# Editing a nanobody against an Actinomyces response regulator

The starting design is a nanobody of 126 residues that lays its long CDR3 across the helices and N-terminal stretch of its target, a response regulator transcription factor from Actinomyces. All structures and outcomes here are computed predictions, with nothing measured.

Target sequence: MTLAPRSVSAPWRRPGRPRPGSARRELDVIAAAAEGLTTEEIATRLYISTSTVKTHLHSAQDRVGARNRVHLAVLAERAGLLG

Starting design: QVQLVETGGGLVQPGGSLRLSCTASGFTFSDNSMNWVRQAPGKGLEWLSGINAYSGRTYYADSVKGRFTISRDNAKNTLYLQMNSLQPDDTAVYFCAKGALFFDYDGNFILMEYYWGQGTQVTVSS

Predicted starting complex, target first:
């Protein structure tokens, strides 16, 4: 039984269980960054520290392989998360 | 060309353990986040676990958290999945996958732009 490696241009989605609020917070941070908000503006909008904003962005960038927040926003848009 | 080869599957009794390996070639392994997914008979793909490229941070689906451990050896271009406390519901073909992992507001896991290998069969039965 042999399956060739495949690439998929469209997102593969798997329905899951509701996530804790930390996943929602990360997405909120990514969406605000995609709007062009600074770290400080994101922190103010979401009522969290600038340190927390940076942590969310760094974690997301590392997980998805984004080079910077602009690249992260592009990847999130392609995944259909922004809108 | 991207190649991912999974090995280490087999037949095991409930409560048993297996360690899966995935050897990667055709891309810079150390620059890429890696994942394990599985497909049970007659079902769709289920994401199990992921490991980041740079930080090495790990993520697990609730169904396997505490029982499975993902790891990587960048020097060997190899991804691992240690599976403990296996149960019949873990019976599936297991694939390693290269791809970007997102989470949406509904709690869905989204794997983008991914490649996977041919898989290795794991069968858990008494």

Numbering runs sequentially along each chain, without an antibody scheme. In CDR3, F102 sits among hydrophobic helix residues, while Y105 hydrogen-bonds to target D28. CDR2 meets target D62 and R63. Each candidate is built from, and compared with, the best so far, called the working design.

## 1. F102M and D104E

Binder F102 nestles among target V64, L72, L75, A76, A79 and L81, while D104 grazes target R13, L27 and L81. Do F102M and D104E make the binder stickier?

No, it is predicted to be less sticky. No reliable pose emerges, though flexible methionine may fill the hydrophobic patch less well than a flat ring.

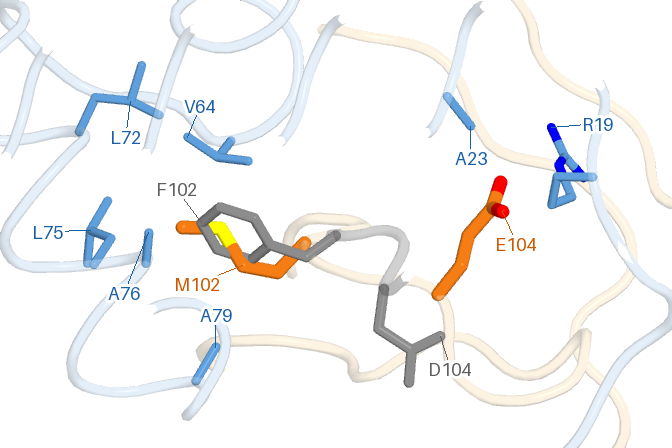
F102M and D104E are overlaid on the earlier pose near target V64, L72 and L75, with old side chains gray, new ones orange and target residues blue. Throughout, dashed lines are the polar contacts of just the one model drawn; the discussion ignores those that don't recur across predictions.

## 2. L101Y and F102W

Binder L101 lies against target R63 and hydrogen-bonds to it through the backbone, beside F102 in the hydrophobic patch. Do L101Y and F102W strengthen or weaken the complex?

They weaken it in the prediction. The binder's placement is uncertain, but two larger neighbours could crowd the helices.

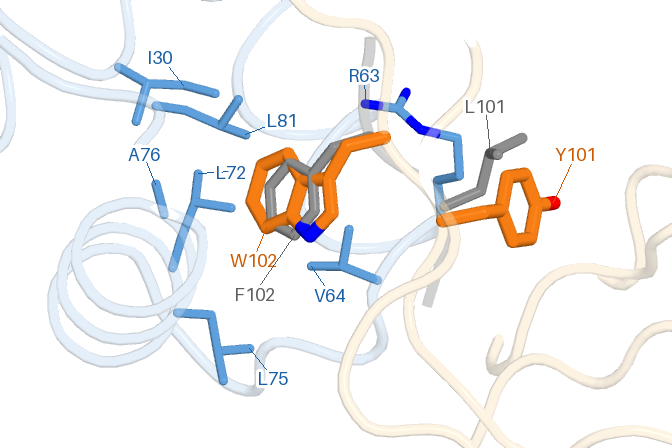
L101Y and F102W appear with target R63, V64 and L75.

## 3. G107V and I110R

In CDR3, G107 skims target G16, R17 and R19, and I110 rests against target R13 and L81. How does G107V with I110R compare in affinity?

Its predicted affinity falls short of the working design's, with no dependable pose. Valine may restrict the loop, or arginine may be repelled by target R13.

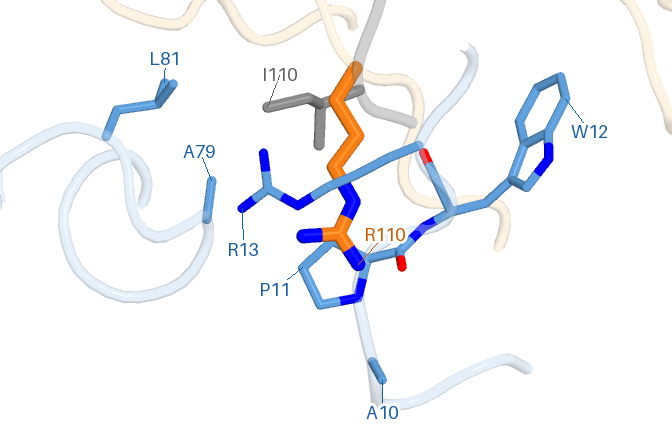
I110R is overlaid on the earlier pose near target R13 and L81.

## 4. N52H and F103W

In CDR2, N52 hydrogen-bonds to target D62 and touches target R63; in CDR3, F103 meets target R19 and R63. Do N52H and F103W help, hurt or change nothing?

They hurt predicted binding. Both add bulk near target R63, a possible cause that the uncertain pose cannot confirm.

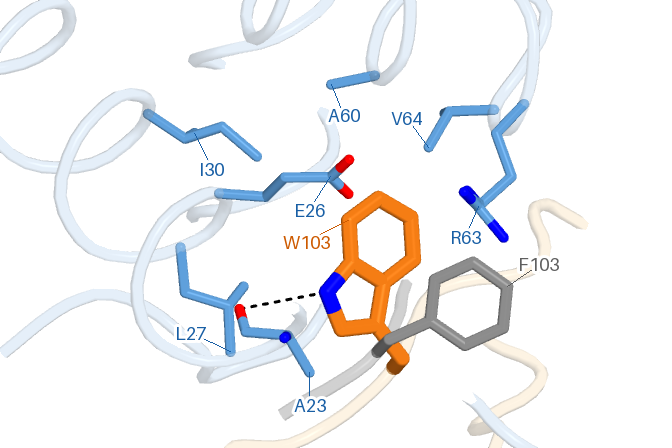
F103W is shown with target A23, E26 and R63.

## 5. N52S and M112A

Binder N52 contacts target D62 and R63, while M112 in CDR3 reaches target P11, R78 and A79. With N52S and M112A, is this a stronger binder or a weaker one?

It is a stronger binder by prediction, and becomes the working design. S52 keeps the hydrogen bond to target D62, and A112 retains contact with target A79. Smaller side chains may let the loops settle more comfortably, though neither edit can be credited alone.

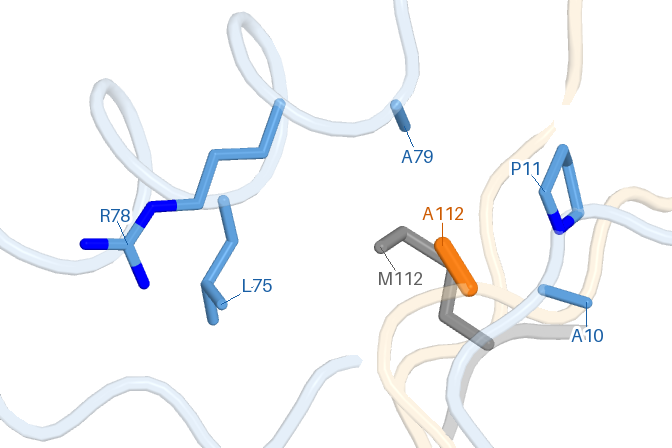
M112A appears beside target P11, R78 and A79.

## 6. Y105F and F109Q

Binder Y105 lies along target R24 and L27, with hydrogen bonds to target R24 and D28; F109 only brushes target W12, R13 and R14. Is Y105F with F109Q likely to gain or lose affinity?

It is expected to lose a great deal. F105 keeps only its packing against target R24, while Q109 stays peripheral. The missing tyrosine hydroxyl, partner to target D28, is the likelier cause; a new salt bridge from binder E46 to target R14 does not compensate.

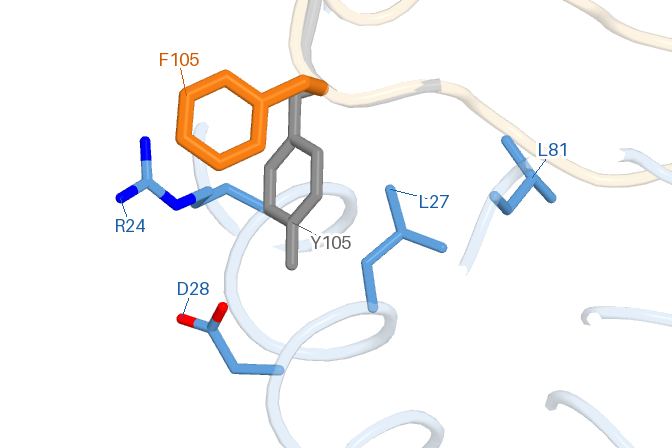
Y105F is drawn with target R24, L27 and D28.

## 7. F103Y and F109P

Binder F103 leans on target R63, and F109 lightly touches target W12 through R14. Do F103Y and F109P make the binder stickier?

Yes, it is modelled as stickier, and both edits carry forward. Y103 still leans on target R63, and P109 just reaches target A10. The contacts do not explain the gain; proline may steady CDR3, or tyrosine may suit the polar surroundings.

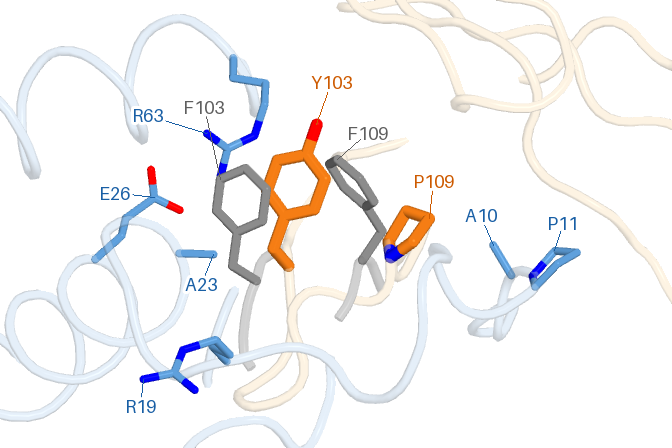
F103Y and F109P appear with target A10, E26 and R63.

## 8. R57T and P109Y

In CDR2, R57 grazes target S59 and D62, while P109 in CDR3 skims target A10. Do R57T and P109Y strengthen or weaken the complex?

They weaken the modelled complex. T57 brushes target D62, and Y109 target W12 and R14. Binder Y103 gains contact with target A23, but A100 leaves target V64, perhaps because the loop rearranges without proline.

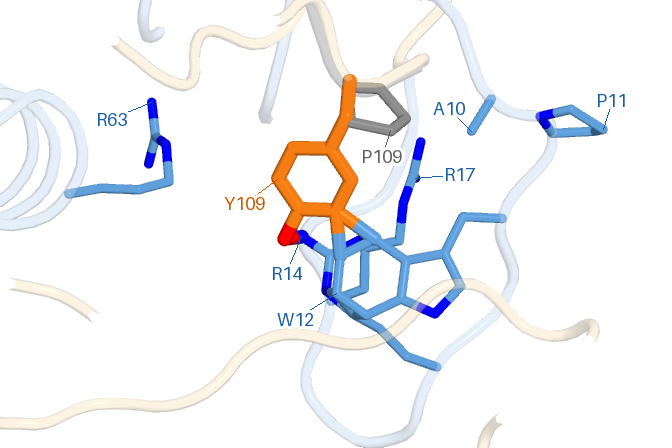
P109Y is shown near target A10, W12 and R14.

## 9. S52D and Y114F

Binder S52 hydrogen-bonds to target D62, and Y114, late in CDR3, covers target S7 and V8. How does S52D with Y114F compare in affinity?

It falls far short of the working design in the prediction. D52 puts a negative charge beside target D62, so repulsion probably replaces a useful hydrogen bond. F114 keeps contact with target V8 but loses target S7.

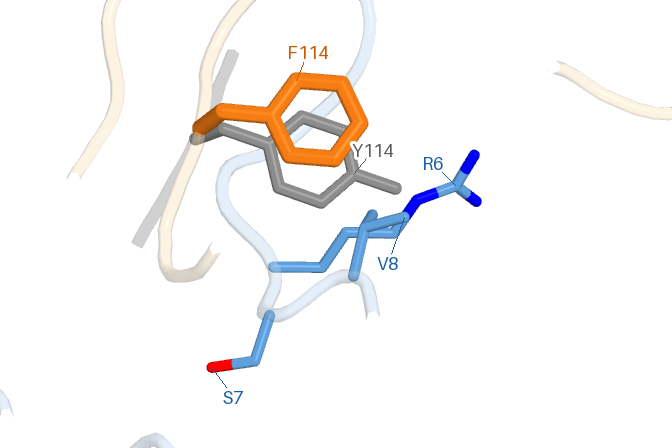
Y114F appears alongside target R6, S7 and V8.

## 10. Y103F and N108G

Binder Y103 rests against target R63, while N108 has faint contact with target P11, W12 and R13. Are Y103F and N108G helpful, harmful or neutral?

They harm computed binding. F103 still meets target R63, G108 grazes target R14, and binder F102 and I110 even gain packing. The contacts leave the loss unexplained, though glycine could loosen the loop or the hydroxyl could matter.

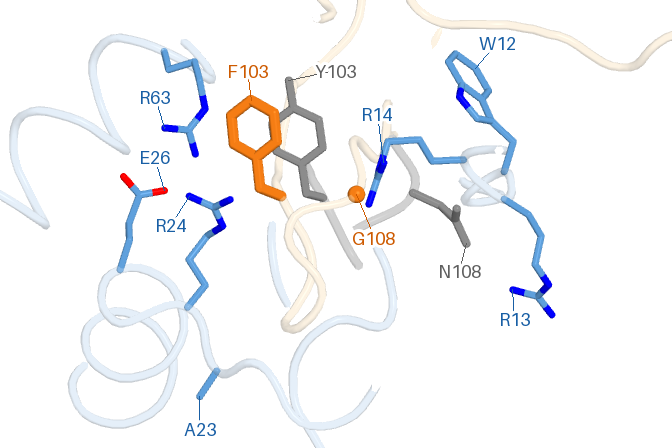
Y103F and N108G are drawn with target R13, R14 and R63.

## 11. S55D and F102M

In CDR2, S55 hydrogen-bonds to target D62 through both backbone and side chain; F102 occupies the target's hydrophobic patch. Do S55D and F102M give a stronger binder or a weaker one?

The prediction is a much weaker one, with no trustworthy pose. Aspartate probably repels target D62, and losing the aromatic ring may add to the cost.

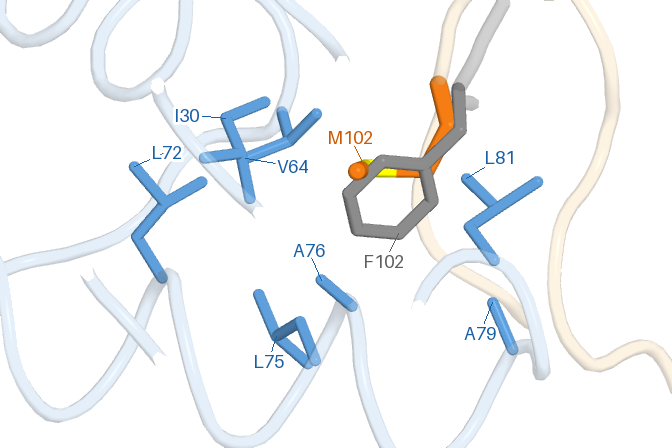
F102M is shown among target V64, L72, L75 and L81.

## 12. Y54D and F102L

Binder Y54 in CDR2 just reaches target D62, while F102 contacts target V64, L72, L75, A76 and L81. Is affinity likely to rise or fall with Y54D and F102L?

It is predicted to fall sharply, and the binder cannot be placed reliably. Leucine may underfill the patch, but another acid near target D62 could equally be responsible.

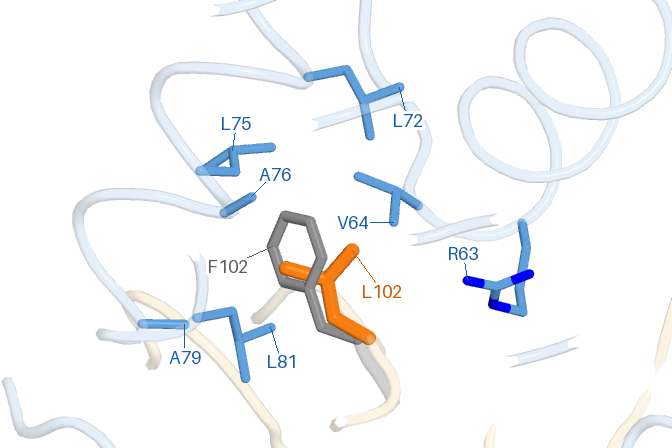
F102L appears with target V64, L72, L75 and A76.

## 13. R57N and Y114L

Binder R57 skims target S59 and D62, and Y114 lies over target S7 and V8. Do R57N and Y114L make the binder stickier?

No, it is computed to be about equally sticky, so the working design stays. The pose shifts: N57 hydrogen-bonds to target D62, L114 meets target A4 and P5, and binder E113 forms a salt bridge with target R78. Binder S55 loses its backbone bond to target D62, so gains and losses may cancel.

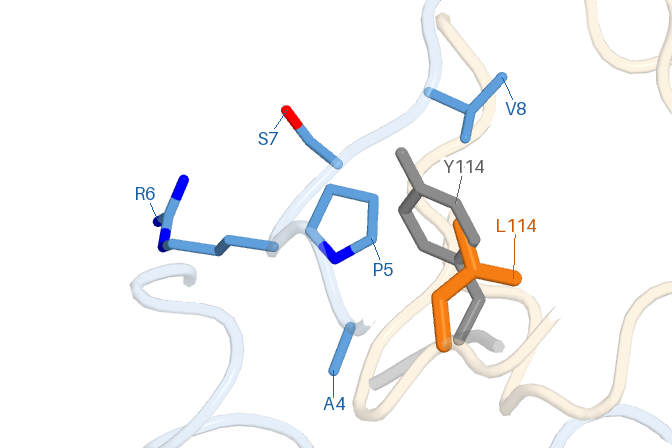
Y114L is drawn beside target A4, P5, S7 and V8.

## 14. L101F and Y105R

Binder L101 holds target R63, while Y105 lies against target R24 and L27 and hydrogen-bonds to target D28. Do L101F and Y105R strengthen or weaken the complex?

They are predicted to weaken it. F101 preserves the contacts with target R63, although binder A100 leaves target V64. R105 makes a salt bridge with target D28 but sits near positively charged target R24, which may outweigh that benefit.

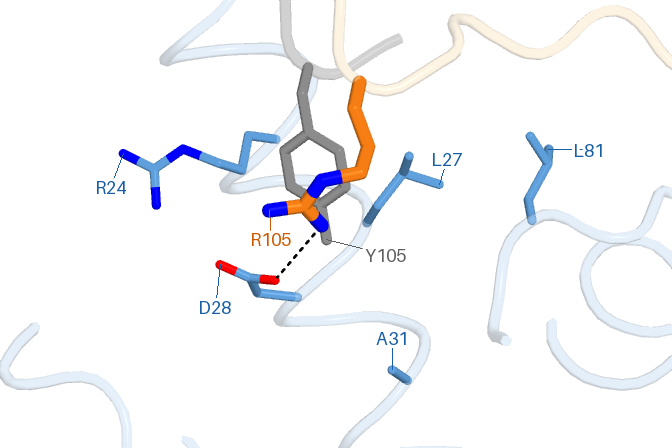
Y105R appears with target R24, L27 and D28.

## 15. L101I and Y114A

Binder L101 engages target R63, and Y114 covers target S7 and V8. How does L101I with Y114A compare in affinity?

Its computed affinity falls far below the working design's. I101 keeps its hold on target R63, while A114 only grazes target R6. Despite new salt bridges elsewhere, binder S52 and S55 each lose a hydrogen bond to target D62. Isoleucine's branching near the backbone, or the lost ring, may disturb how CDR2 sits.

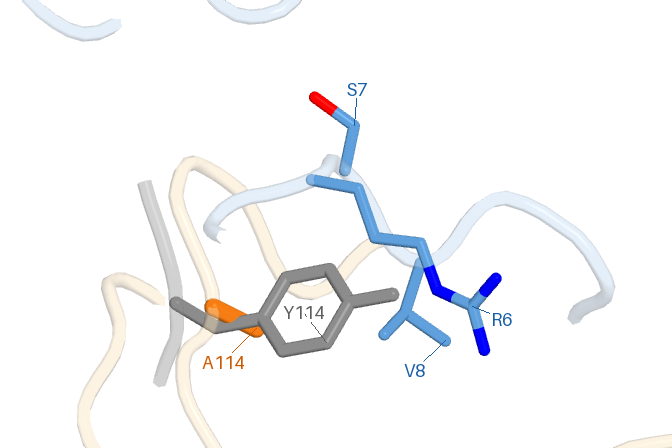
Y114A is shown with target R6, S7 and V8.

## 16. L111I and Y114A

In CDR3, L111 has no lasting target contact, whereas Y114 rests on target S7 and V8. Do L111I and Y114A help, hurt or change nothing?

They are neutral in the prediction and are not kept. Both new residues merely brush the target's N-terminal stretch. Binder A112 leaves target A79, while E113 gains a salt bridge with target R78 that may compensate. This hints that L101I contributes to the previous candidate's loss.

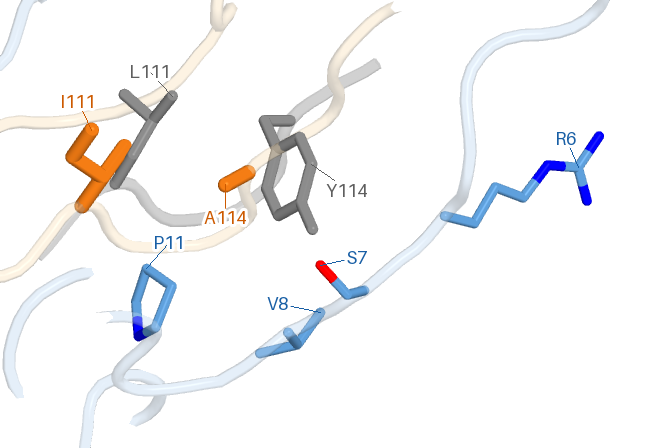
L111I and Y114A appear near target R6, V8 and P11.

## 17. N108G and Y114A

Binder N108 lightly touches target P11 through R13, and Y114 meets target S7 and V8. With N108G and Y114A, is the binder stronger or weaker?

Neither; modelled binding is equivalent, and the working design stands. G108 has no persistent contact, and A114 makes a backbone-to-backbone hydrogen bond with target R6. Binder A112 again leaves target A79, but I110, E113 and W116 gain contacts, suggesting this region can adjust to losing the ring.

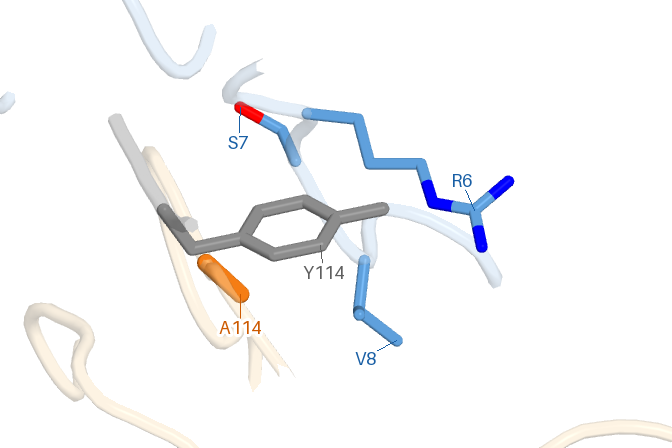
Y114A is drawn beside target R6, S7 and V8.

## 18. D104G and E113R

In CDR3, D104 grazes target L27 and L81, and E113 skims target R6, L75 and R78. Is D104G with E113R likely to gain or lose affinity?

It is expected to lose heavily. R113 presses against target R78, probably causing repulsion. G104 only brushes target L27 and may loosen the loop: binder Y103 gains a backbone bond to target E26, but Y105 slips off target R24.

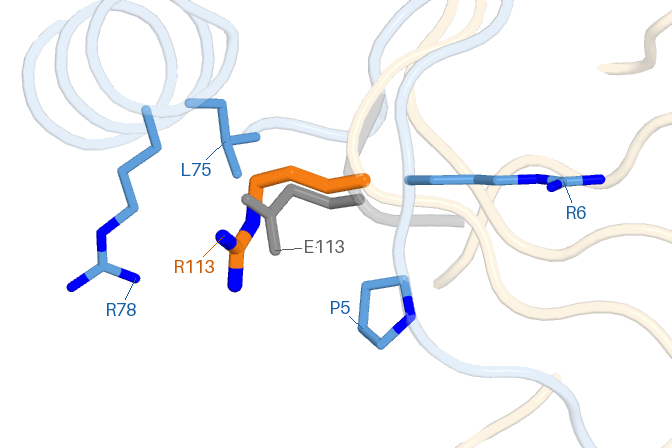
E113R appears with target R6, L75 and R78.

## Which design ranks highest?

Candidate 7, carrying N52S, F103Y, F109P and M112A, ranks far above the start in predicted binding. Confidence in its modelled interface is moderate.

Final design: QVQLVETGGGLVQPGGSLRLSCTASGFTFSDNSMNWVRQAPGKGLEWLSGISAYSGRTYYADSVKGRFTISRDNAKNTLYLQMNSLQPDDTAVYFCAKGALFYDYDGNPILAEYYWGQGTQVTVSS

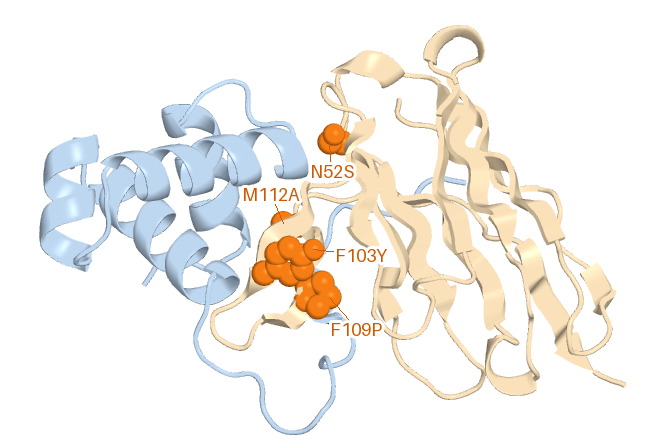
The whole final complex shows the target in pale blue and the binder in pale orange, with the side chains from N52S, F103Y, F109P and M112A as orange spheres.

## What does this target want from a binder?

The predictions favor phenylalanine at binder position 102, against target V64, L72, L75, A76 and L81, and tyrosine at 105, offering a ring to target R24 and L27 and a hydroxyl to target D28. Small hydrogen-bond donors at 52 and 55 suit target D62, while binder L101 and Y103 hold target R63. Proline at 109 and alanine at 112 accompany the gains, and position 114 can tolerate smaller side chains. Because every edit comes paired, these individual preferences remain inferences.

The predictions disfavor acids near target D62, arginine near target R24 or R78, and much extra bulk at binder positions 101 to 103.